# Antibody Fv designs against a glycosyl transferase family 3 N-terminal domain-containing protein

The target is a glycosyl transferase family 3 N-terminal domain-containing protein from unclassified candidate division NC10.

Target sequence: MEENGIVELTRDEIVEMIERGAKHRLNMSARQLVEAYRSGRLENPGAVADLLAFASLLLESDPLFVPA

Starting Fv, numbered sequentially along each chain: VH: QVQLQQSGPELVKPGASVKISCKASGYTITSYILSWVKQRPGEGPEWIGRIHPKYGLKSSTGKFKDKATLTADKSSNTAYIHLSSLTSEDSAVYFCARLDSNLSFDYWGQGTTLTVSS VL: DIQMTQSPASLSASVGEAVTITCRLSENTNGFVAWYQQKQGKSPQLLVYRASDLEEGVPSRFSGSGSGTQFSLKINSLQPEDFGTYYCQHWSLFSITFGGGTKLEIK

Predicted starting complex, target first:
Amino acid sequence: MEENGIVELTRDEIVEMIERGAKHRLNMSARQLVEAYRSGRLENPGAVADLLAFASLLLESDPLFVPA
Amino acid sequence: QVQLQQSGPELVKPGASVKISCKASGYTITSYILSWVKQRPGEGPEWIGRIHPKYGLKSSTGKFKDKATLTADKSSNTAYIHLSSLTSEDSAVYFCARLDSNLSFDYWGQGTTLTVSS
Amino acid sequence: DIQMTQSPASLSASVGEAVTITCRLSENTNGFVAWYQQKQGKSPQLLVYRASDLEEGVPSRFSGSGSGTQFSLKINSLQPEDFGTYYCQHWSLFSITFGGGTKLEIK
């Protein structure tokens, strides 16, 4: 797109990218990944550092970060 | 060899705006999240915010939300920070830094000194 | 926000000595803690990532350790080039914070 030569992603697209990566690598949902990260229960957080980086770009108030 | 080359020092008056550039070489800027960091003399670094140049996604701390605007231009392989409504509190060295796959900053620009002088 | 308390703020030591610098976090960061060396007038340089992994090219006399809320950088057998300022840093989803620094000087 014309704004900075950068293609914008929606919140849902970001979550879908996280969801697919977490499912493929860890058999987790995006929510399960975030929960495991925040509780300190990820054994190898380096293996999903890219997914955590994507999550870090969402609003802190995003439903992904709020308990169901 | 990866390098982040920043624009030169800036001397500006209060109330003005400034745009600092960070040109990457040795890699494609769209491949990594890039952060900006402020450091006053004698103080530790302070994180301003981040941008993912491929997707245009950015976030910053509340302190810098209205002060700093992060942009990137993939055609020139360059990221930018725009600082507005400058005061003496904004005088510092500003660094760009690349976030690696270990969530650490493996490469840093050389820094850009900003002096806001009345 | 996660707070980092780095200690000591300054440290004098002789070449050949060993030193330890610590950082304490206000909460667990899942181990995404890094250590940087900064020479006066220069940008920081990465030494240790993920609390204990040594960056390529960094001498083995540097080591990082810790988990939970307390992390340390140890430098064994100090060399002349090791004097400068050291910073810890954490990464979390919504917070990237640096310690206040430790200035390491020649005794």
């Amino acid at each position: 797109m014309e704004e900075n030569g950068i293609v914008e992603l929606t919140r849902d697209e970001i979550v879908e990218m996280i969801e697919r990566g977490a499912k493929h690598r860890l058999n987790m949902s995006a929510r399960q990944l975030v929960e495991a990260y925040r509780s300190g229960r990820l054994e190898n957080p380096g293996a999903v550092a890219d997914l955590l980086a994507f999550a870090s770009l969402l609003l802190e108030s995003d439903p992904l970060f709020v308990p169901a | 060899q990866v390098q982040l080359q920043q624009s030169g020092p800036e001397l500006v008056k209060p109330g003005a705006s400034v745009k600092i550039s960070c040109k990457a070489s040795g890699y494609t800027i769209t491949s990594y999240i890039l952060s900006w960091v402020k450091q006053r003399p004698g103080e530790g670094p302070e994180w301003i915010g981040r941008i993912h140049p491929k997707y245009g996604l950015k976030s910053s701390t509340g302190k810098f939300k209205d002060k700093a605007t992060l942009t990137a231009d993939k055609s020139s392989n360059t990221a930018y920070i725009h600082l507005s409504s400058l005061t003496s509190e904004d005088s510092a060295v500003y660094f760009c830094a690349r976030l690696d796959s270990n969530l650490s900053f493996d490469y840093w620009g050389q820094g850009t000194t900003l002096t806001v002088s009345s | 926000d996660i707070q980092m308390t780095q200690s000591p703020a300054s440290l004098s030591a002789s070449v050949g000595e060993a030193v330890t610098i610590t950082c304490r976090l206000s909460e667990n960061t899942n181990g995404f803690v890094a250590w940087y060396q900064q020479k006066q007038g220069k940008s920081p340089q990465l030494l240790v990532y993920r609390a204990s992994d040594l960056e390529e090219g960094v001498p083995s006399r540097f080591s990082g350790s810790g988990s939970g809320t307390q992390f340390s950088l140890k430098i064994n057998s100090l060399q002349p080039e090791d004097f400068g300022t050291y910073y810890c840093q954490h990464w979390s989803l919504f917070s990237i914070t640096f310690g206040g620094g430790t200035k390491l000087e020649i005794k």

Nothing here has been tested at the bench; all structures and effects on binding are model predictions.

## CDR-L3, CDR-H2 and CDR-H1

The first design, L:L93D, is predicted to be strongly deleterious relative to the starting Fv. In CDR-L3, L:Leu93 lies against target Tyr37, Leu52, Ala55 and Ser56, a mostly nonpolar patch. With aspartate there, the model cannot place the binder reliably. The likely problem is the cost of burying a carboxylate where no positive charge compensates for it. The starting Fv remains the current lead.

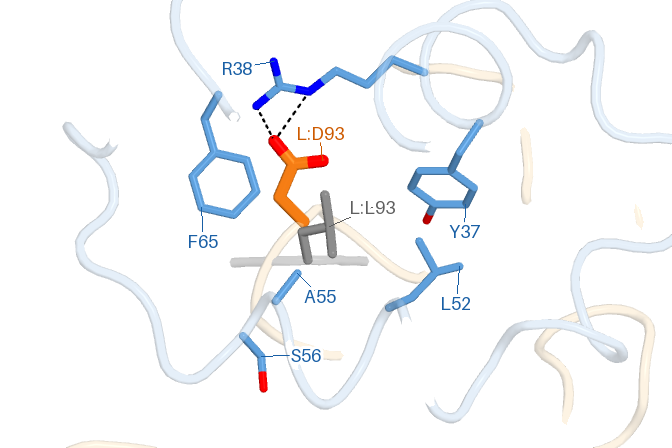
L:L93D near target Tyr37, Leu52, Ala55 and Ser56, with the old side chain in gray, the new one in orange and target residues in blue. Only one of the repeated predictions is pictured each time, with dashes for its possible hydrogen bonds; only those that persist from model to model count as bonds in the text.

H:K54I is predicted to be neutral. This CDR-H2 lysine only grazes target Ile6 and Val7, and isoleucine makes similarly faint contact with them and with Gly5. A hydrophobic side chain probably gains little where so little of it is buried. The mutation is not kept.

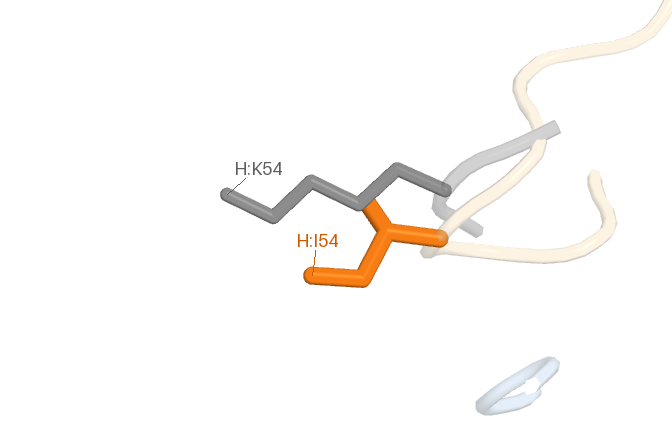
H:K54I, with no target residue near enough to be drawn.

With H:H52N + L:F94H, computed binding goes down. In the current lead, H:His52 rests on target Phe54 and Leu57, while L:Phe94 meets target Glu60 and Phe65. The double mutant has no dependable binding geometry, so its contacts cannot be read. Asparagine removes a ring and histidine makes the other ring smaller and more polar. Either could weaken nonpolar packing, and this design cannot separate them. Both are dropped.

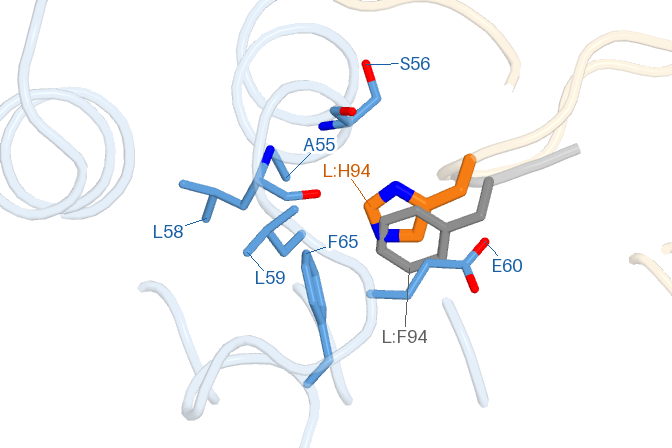
L:F94H, with nearby target residues including Leu59, Glu60 and Phe65.

H:I33L leaves predicted binding about where it was. In CDR-H1, H:Ile33 contacts target Ala53, and leucine extends that contact to target Leu57. H:Tyr55 also picks up target Val7. These additions bring no clear benefit, so isoleucine stays in the current lead.

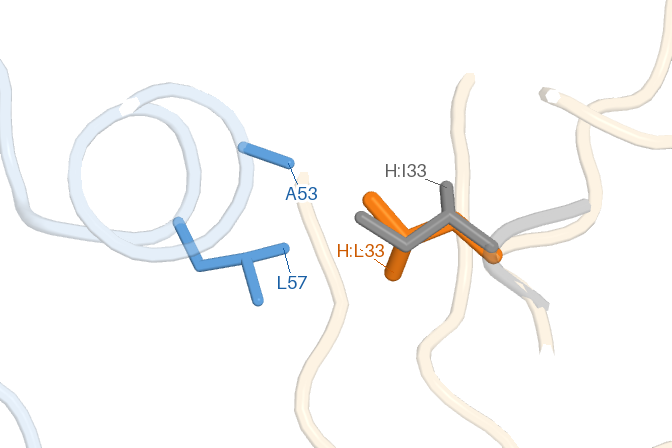
H:I33L beside target Ala53 and Leu57.

L:F94I is predicted to impair binding and is set aside. It removes the ring that lies against target Glu60 and Phe65, and the resulting complex is too uncertain to assign new contacts. Since isoleucine is also hydrophobic, the position seems to need something more, perhaps the reach or flat face of phenylalanine.

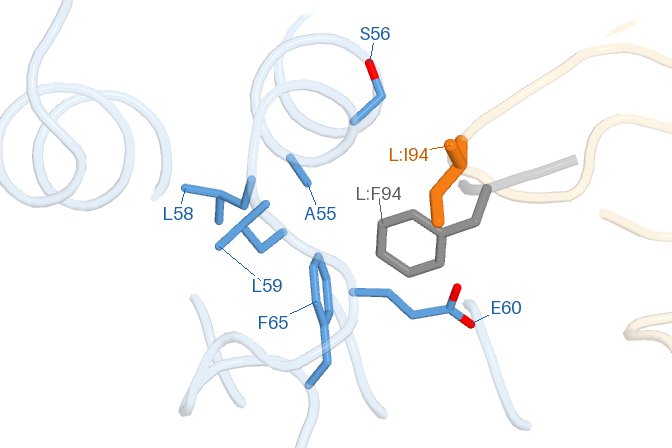
L:F94I, with nearby target residues including Leu59, Glu60 and Phe65.

The design carrying H:I33F + L:L93I is predicted to bind more tightly. H:Phe33 covers target Ala53 and Leu57, where isoleucine reached only the alanine. L:Ile93 keeps the contacts with target Tyr37, Ala55 and Ser56, exchanges Leu52 for Phe65, and forms a hydrogen bond to Tyr37 through its backbone. L:Phe32 also gains contact with target Ala49.

Both mutations keep nonpolar side chains on nonpolar surface and plausibly improve the fit, though this design alone cannot apportion the gain. The pair is carried forward as the current lead.

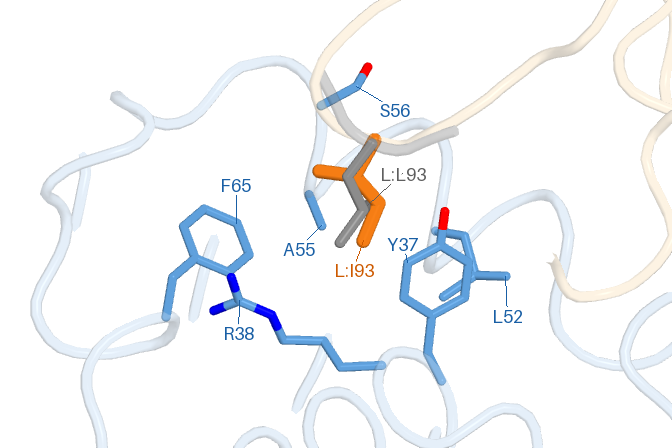
L:L93I among target Tyr37, Arg38, Leu52, Ala55, Ser56 and Phe65.

## The rim of the interface

L:S92G is predicted to be beneficial. Serine and glycine alike only brush target Tyr37, so direct contact does not explain the result. The visible change is in the other chain, where H:Arg50 now lies against target Ser56 and hydrogen-bonds to its backbone. Glycine allows backbone angles that serine disfavors, and it may let CDR-L3 settle more comfortably between L:Trp91 and L:Ile93. The mutation joins the current lead.

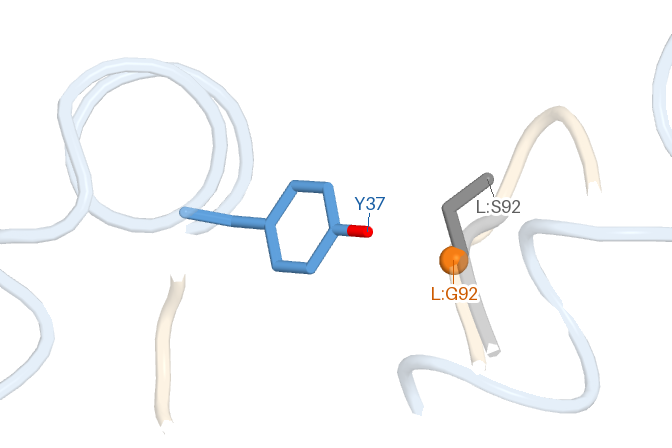
L:S92G next to target Tyr37.

For H:F105L, computed binding is essentially unchanged. Neither side chain at this CDR-H3 position has a persistent contact with the target. Elsewhere, H:Lys54 gains packing against target Val7, H:His52 loses target Phe54, and H:Arg50 loses both its packing on target Ser56 and its bond to that residue's backbone. These shifts have little net effect, and H:Phe105 is retained.

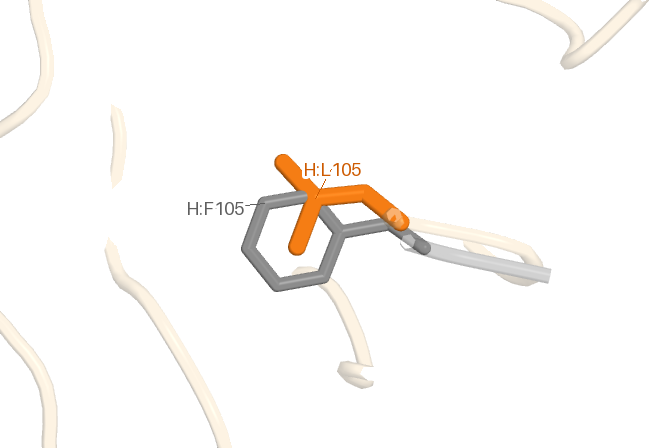
H:F105L, with no target residue within drawing range.

H:K58S is predicted to improve binding. The CDR-H2 lysine makes only glancing contact with target Leu57, and serine makes no lasting contact at all. The design also gives up the bond from H:Arg50 to the target Ser56 backbone and the contact between H:His52 and target Phe54, so the contacts do not account for the gain.

Removing a long, charged side chain from the edge of a hydrophobic patch might help. The result also suggests that neither lost interaction is essential. This design becomes the current lead.

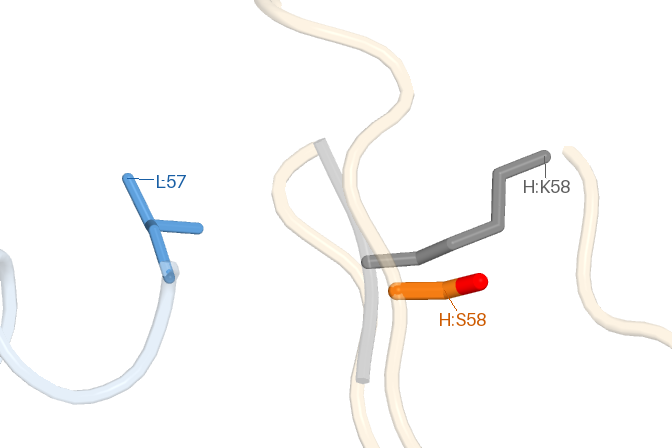
H:K58S near target Leu57.

## The aromatic contacts of CDR-H1, CDR-L3 and CDR-L1

Computed binding falls sharply with the reversion H:F33I. Isoleucine still touches target Ala53 but no longer reaches target Leu57, and H:Tyr55 loses target Val7. This design isolates one half of the earlier double mutation and shows that, in this background, the prediction depends heavily on H:Phe33. The separate contribution of L:Ile93 remains unknown.

Leucine at H:33 also reached target Leu57 without a clear gain, although in the starting background. The breadth of the ring may therefore matter more than simply touching that residue. Phenylalanine stays.

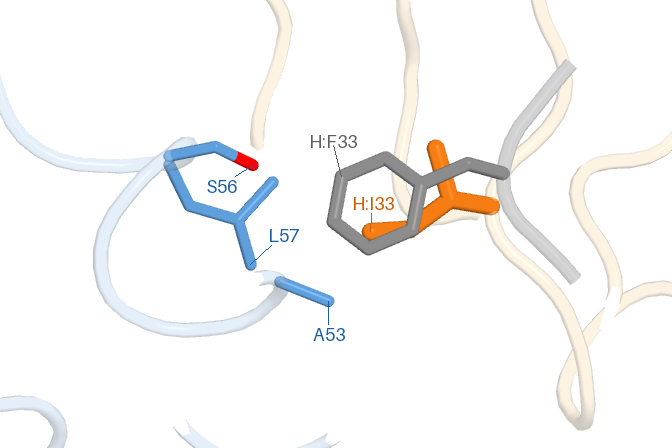
H:F33I facing target Ala53, Ser56 and Leu57.

H:K54L + L:F94A is predicted to bind far more weakly than the current lead. H:Leu54 preserves the backbone-to-backbone hydrogen bond with target Val7 but loses the packing that lysine makes there. L:Ala94 is too short to hold any of the contacts that phenylalanine now makes with target Arg38, Glu60 and Phe65.

The earlier single mutations point toward L:F94A as the likelier cause, since H:K54I is neutral in the predictions and L:F94I is deleterious. Neither present mutation is tested alone, however, and neither is kept.

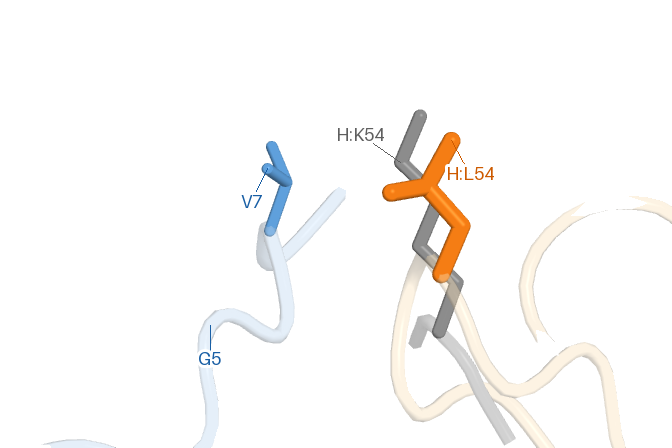
H:K54L alongside target Gly5 and Val7.

L:F32I is predicted to be deleterious. In CDR-L1, L:Phe32 spans target Pro45, Ala49 and Leu52, whereas isoleucine reaches only the proline. Neighboring L:Asn30 loses its own contact with target Pro45, and H:His52 regains target Phe54 without making up the difference. A shorter, branched side chain apparently cannot cover this stretch of helix as the ring does. The current lead is unchanged.

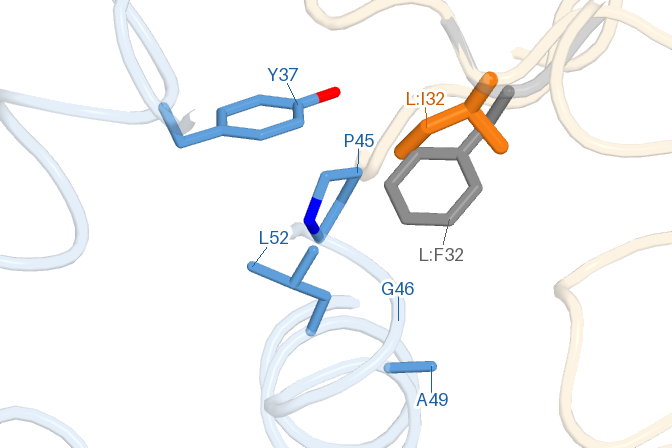
L:F32I against target Tyr37, Pro45, Gly46, Ala49 and Leu52.

H:F33S is predicted to impair binding severely. Serine keeps no stable contact with the target, giving up both Ala53 and Leu57, and H:Arg50 stops packing against target Ser56. H:His52 and H:Tyr55 now touch target Leu57, but they seem to be poor substitutes for a ring directly over the patch. The mutation is discarded.

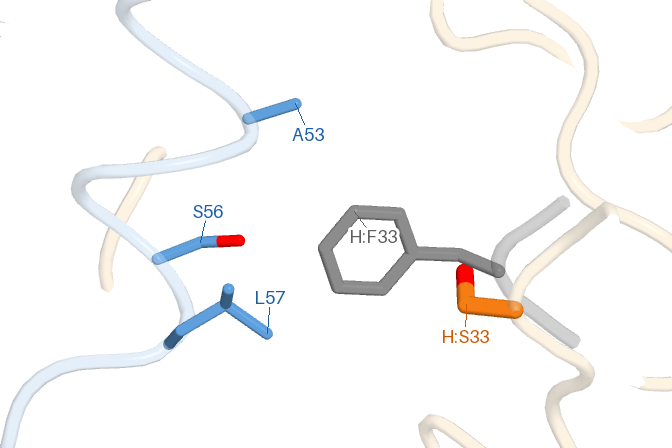
H:F33S opposite target Ala53, Ser56 and Leu57.

With H:F33K, computed binding goes down steeply. Lysine is long enough to reach the target, and it hydrogen-bonds to Ser56 and to the backbone of Ala53. The ring's nonpolar packing is gone, however, and H:Arg50, H:His52 and H:Tyr55 shift their contacts as they do with serine. The new hydrogen bonds probably repay neither the lost packing nor the cost of stripping water from a charged amine. The current lead keeps H:Phe33.

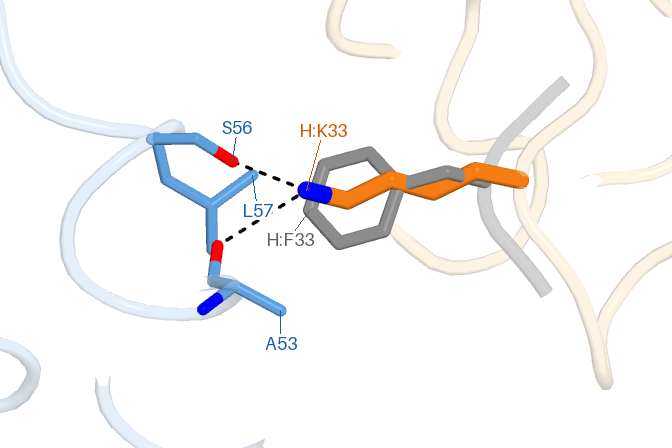
H:F33K with target Ala53, Ser56 and Leu57.

H:F33G + L:F32L is predicted to be strongly deleterious. Glycine leaves H:33 without a consistent target contact, while L:Leu32 touches target Tyr37 and Pro45 but misses Ala49 and Leu52. H:Arg50 loses its packing on target Ser56, H:Tyr55 loses target Val7, and L:Asn30 loses its bond to the target Tyr37 backbone.

A new hydrogen bond from L:Arg50 to target Asn44 and a contact between L:Trp91 and target Tyr37 do not rescue the design. Other replacements of either ring are predicted to hurt, so both mutations may contribute, in unknown shares. Neither is carried forward.

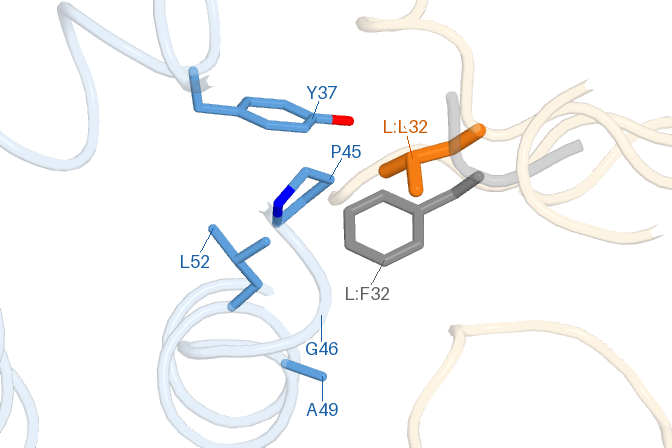
L:F32L near target Tyr37, Pro45, Gly46, Ala49 and Leu52.

## The complete complex

The best design overall is H:I33F + H:K58S + L:S92G + L:L93I. It is predicted to bind far more tightly than the starting Fv, and its interface is modelled with confidence.

Its sequence is: VH: QVQLQQSGPELVKPGASVKISCKASGYTITSYFLSWVKQRPGEGPEWIGRIHPKYGLSSSTGKFKDKATLTADKSSNTAYIHLSSLTSEDSAVYFCARLDSNLSFDYWGQGTTLTVSS VL: DIQMTQSPASLSASVGEAVTITCRLSENTNGFVAWYQQKQGKSPQLLVYRASDLEEGVPSRFSGSGSGTQFSLKINSLQPEDFGTYYCQHWGIFSITFGGGTKLEIK

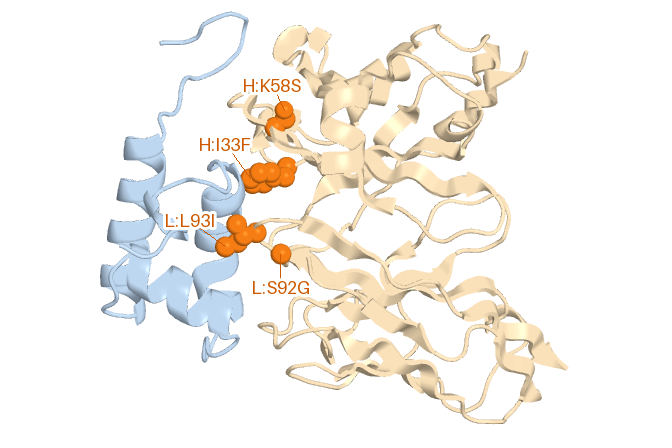
The whole final complex, with the target in pale blue, the binder in pale orange and the side chains that differ from the start as orange spheres.

## What the target wants

The predictions favor broad nonpolar coverage of the target helix running from Pro45 to Leu57 and of the surface beside it. The best-supported choices are all phenylalanines: H:Phe33 over target Ala53 and Leu57, L:Phe32 over target Pro45, Ala49 and Leu52, and L:Phe94 against target Arg38, Glu60 and Phe65. At L:93, they favor an aliphatic side chain facing target Tyr37, Ala55 and Ser56, with isoleucine present in the best design.

Around these, H:Arg50 hydrogen-bonds to target Ser56, the H:54 backbone pairs with target Val7, and L:Asn30 bonds to the backbones of target Tyr37 and Leu42. H:Tyr55, H:Leu57, H:Leu103 and L:Trp91 add nonpolar contact. Apart from H:54, these positions are not varied, so their best side chains remain open.

At the rim, the predictions favor small residues, glycine at L:92 and serine at H:58, for reasons the contacts leave unclear. Isoleucine at H:54 and leucine at H:105 offer no computed advantage. The changes to avoid are shrinking the phenylalanines at H:33, L:32 and L:94, even to isoleucine, and placing aspartate at L:93 or lysine at H:33. At H:33, new hydrogen bonds are not predicted to replace a well-fitted ring.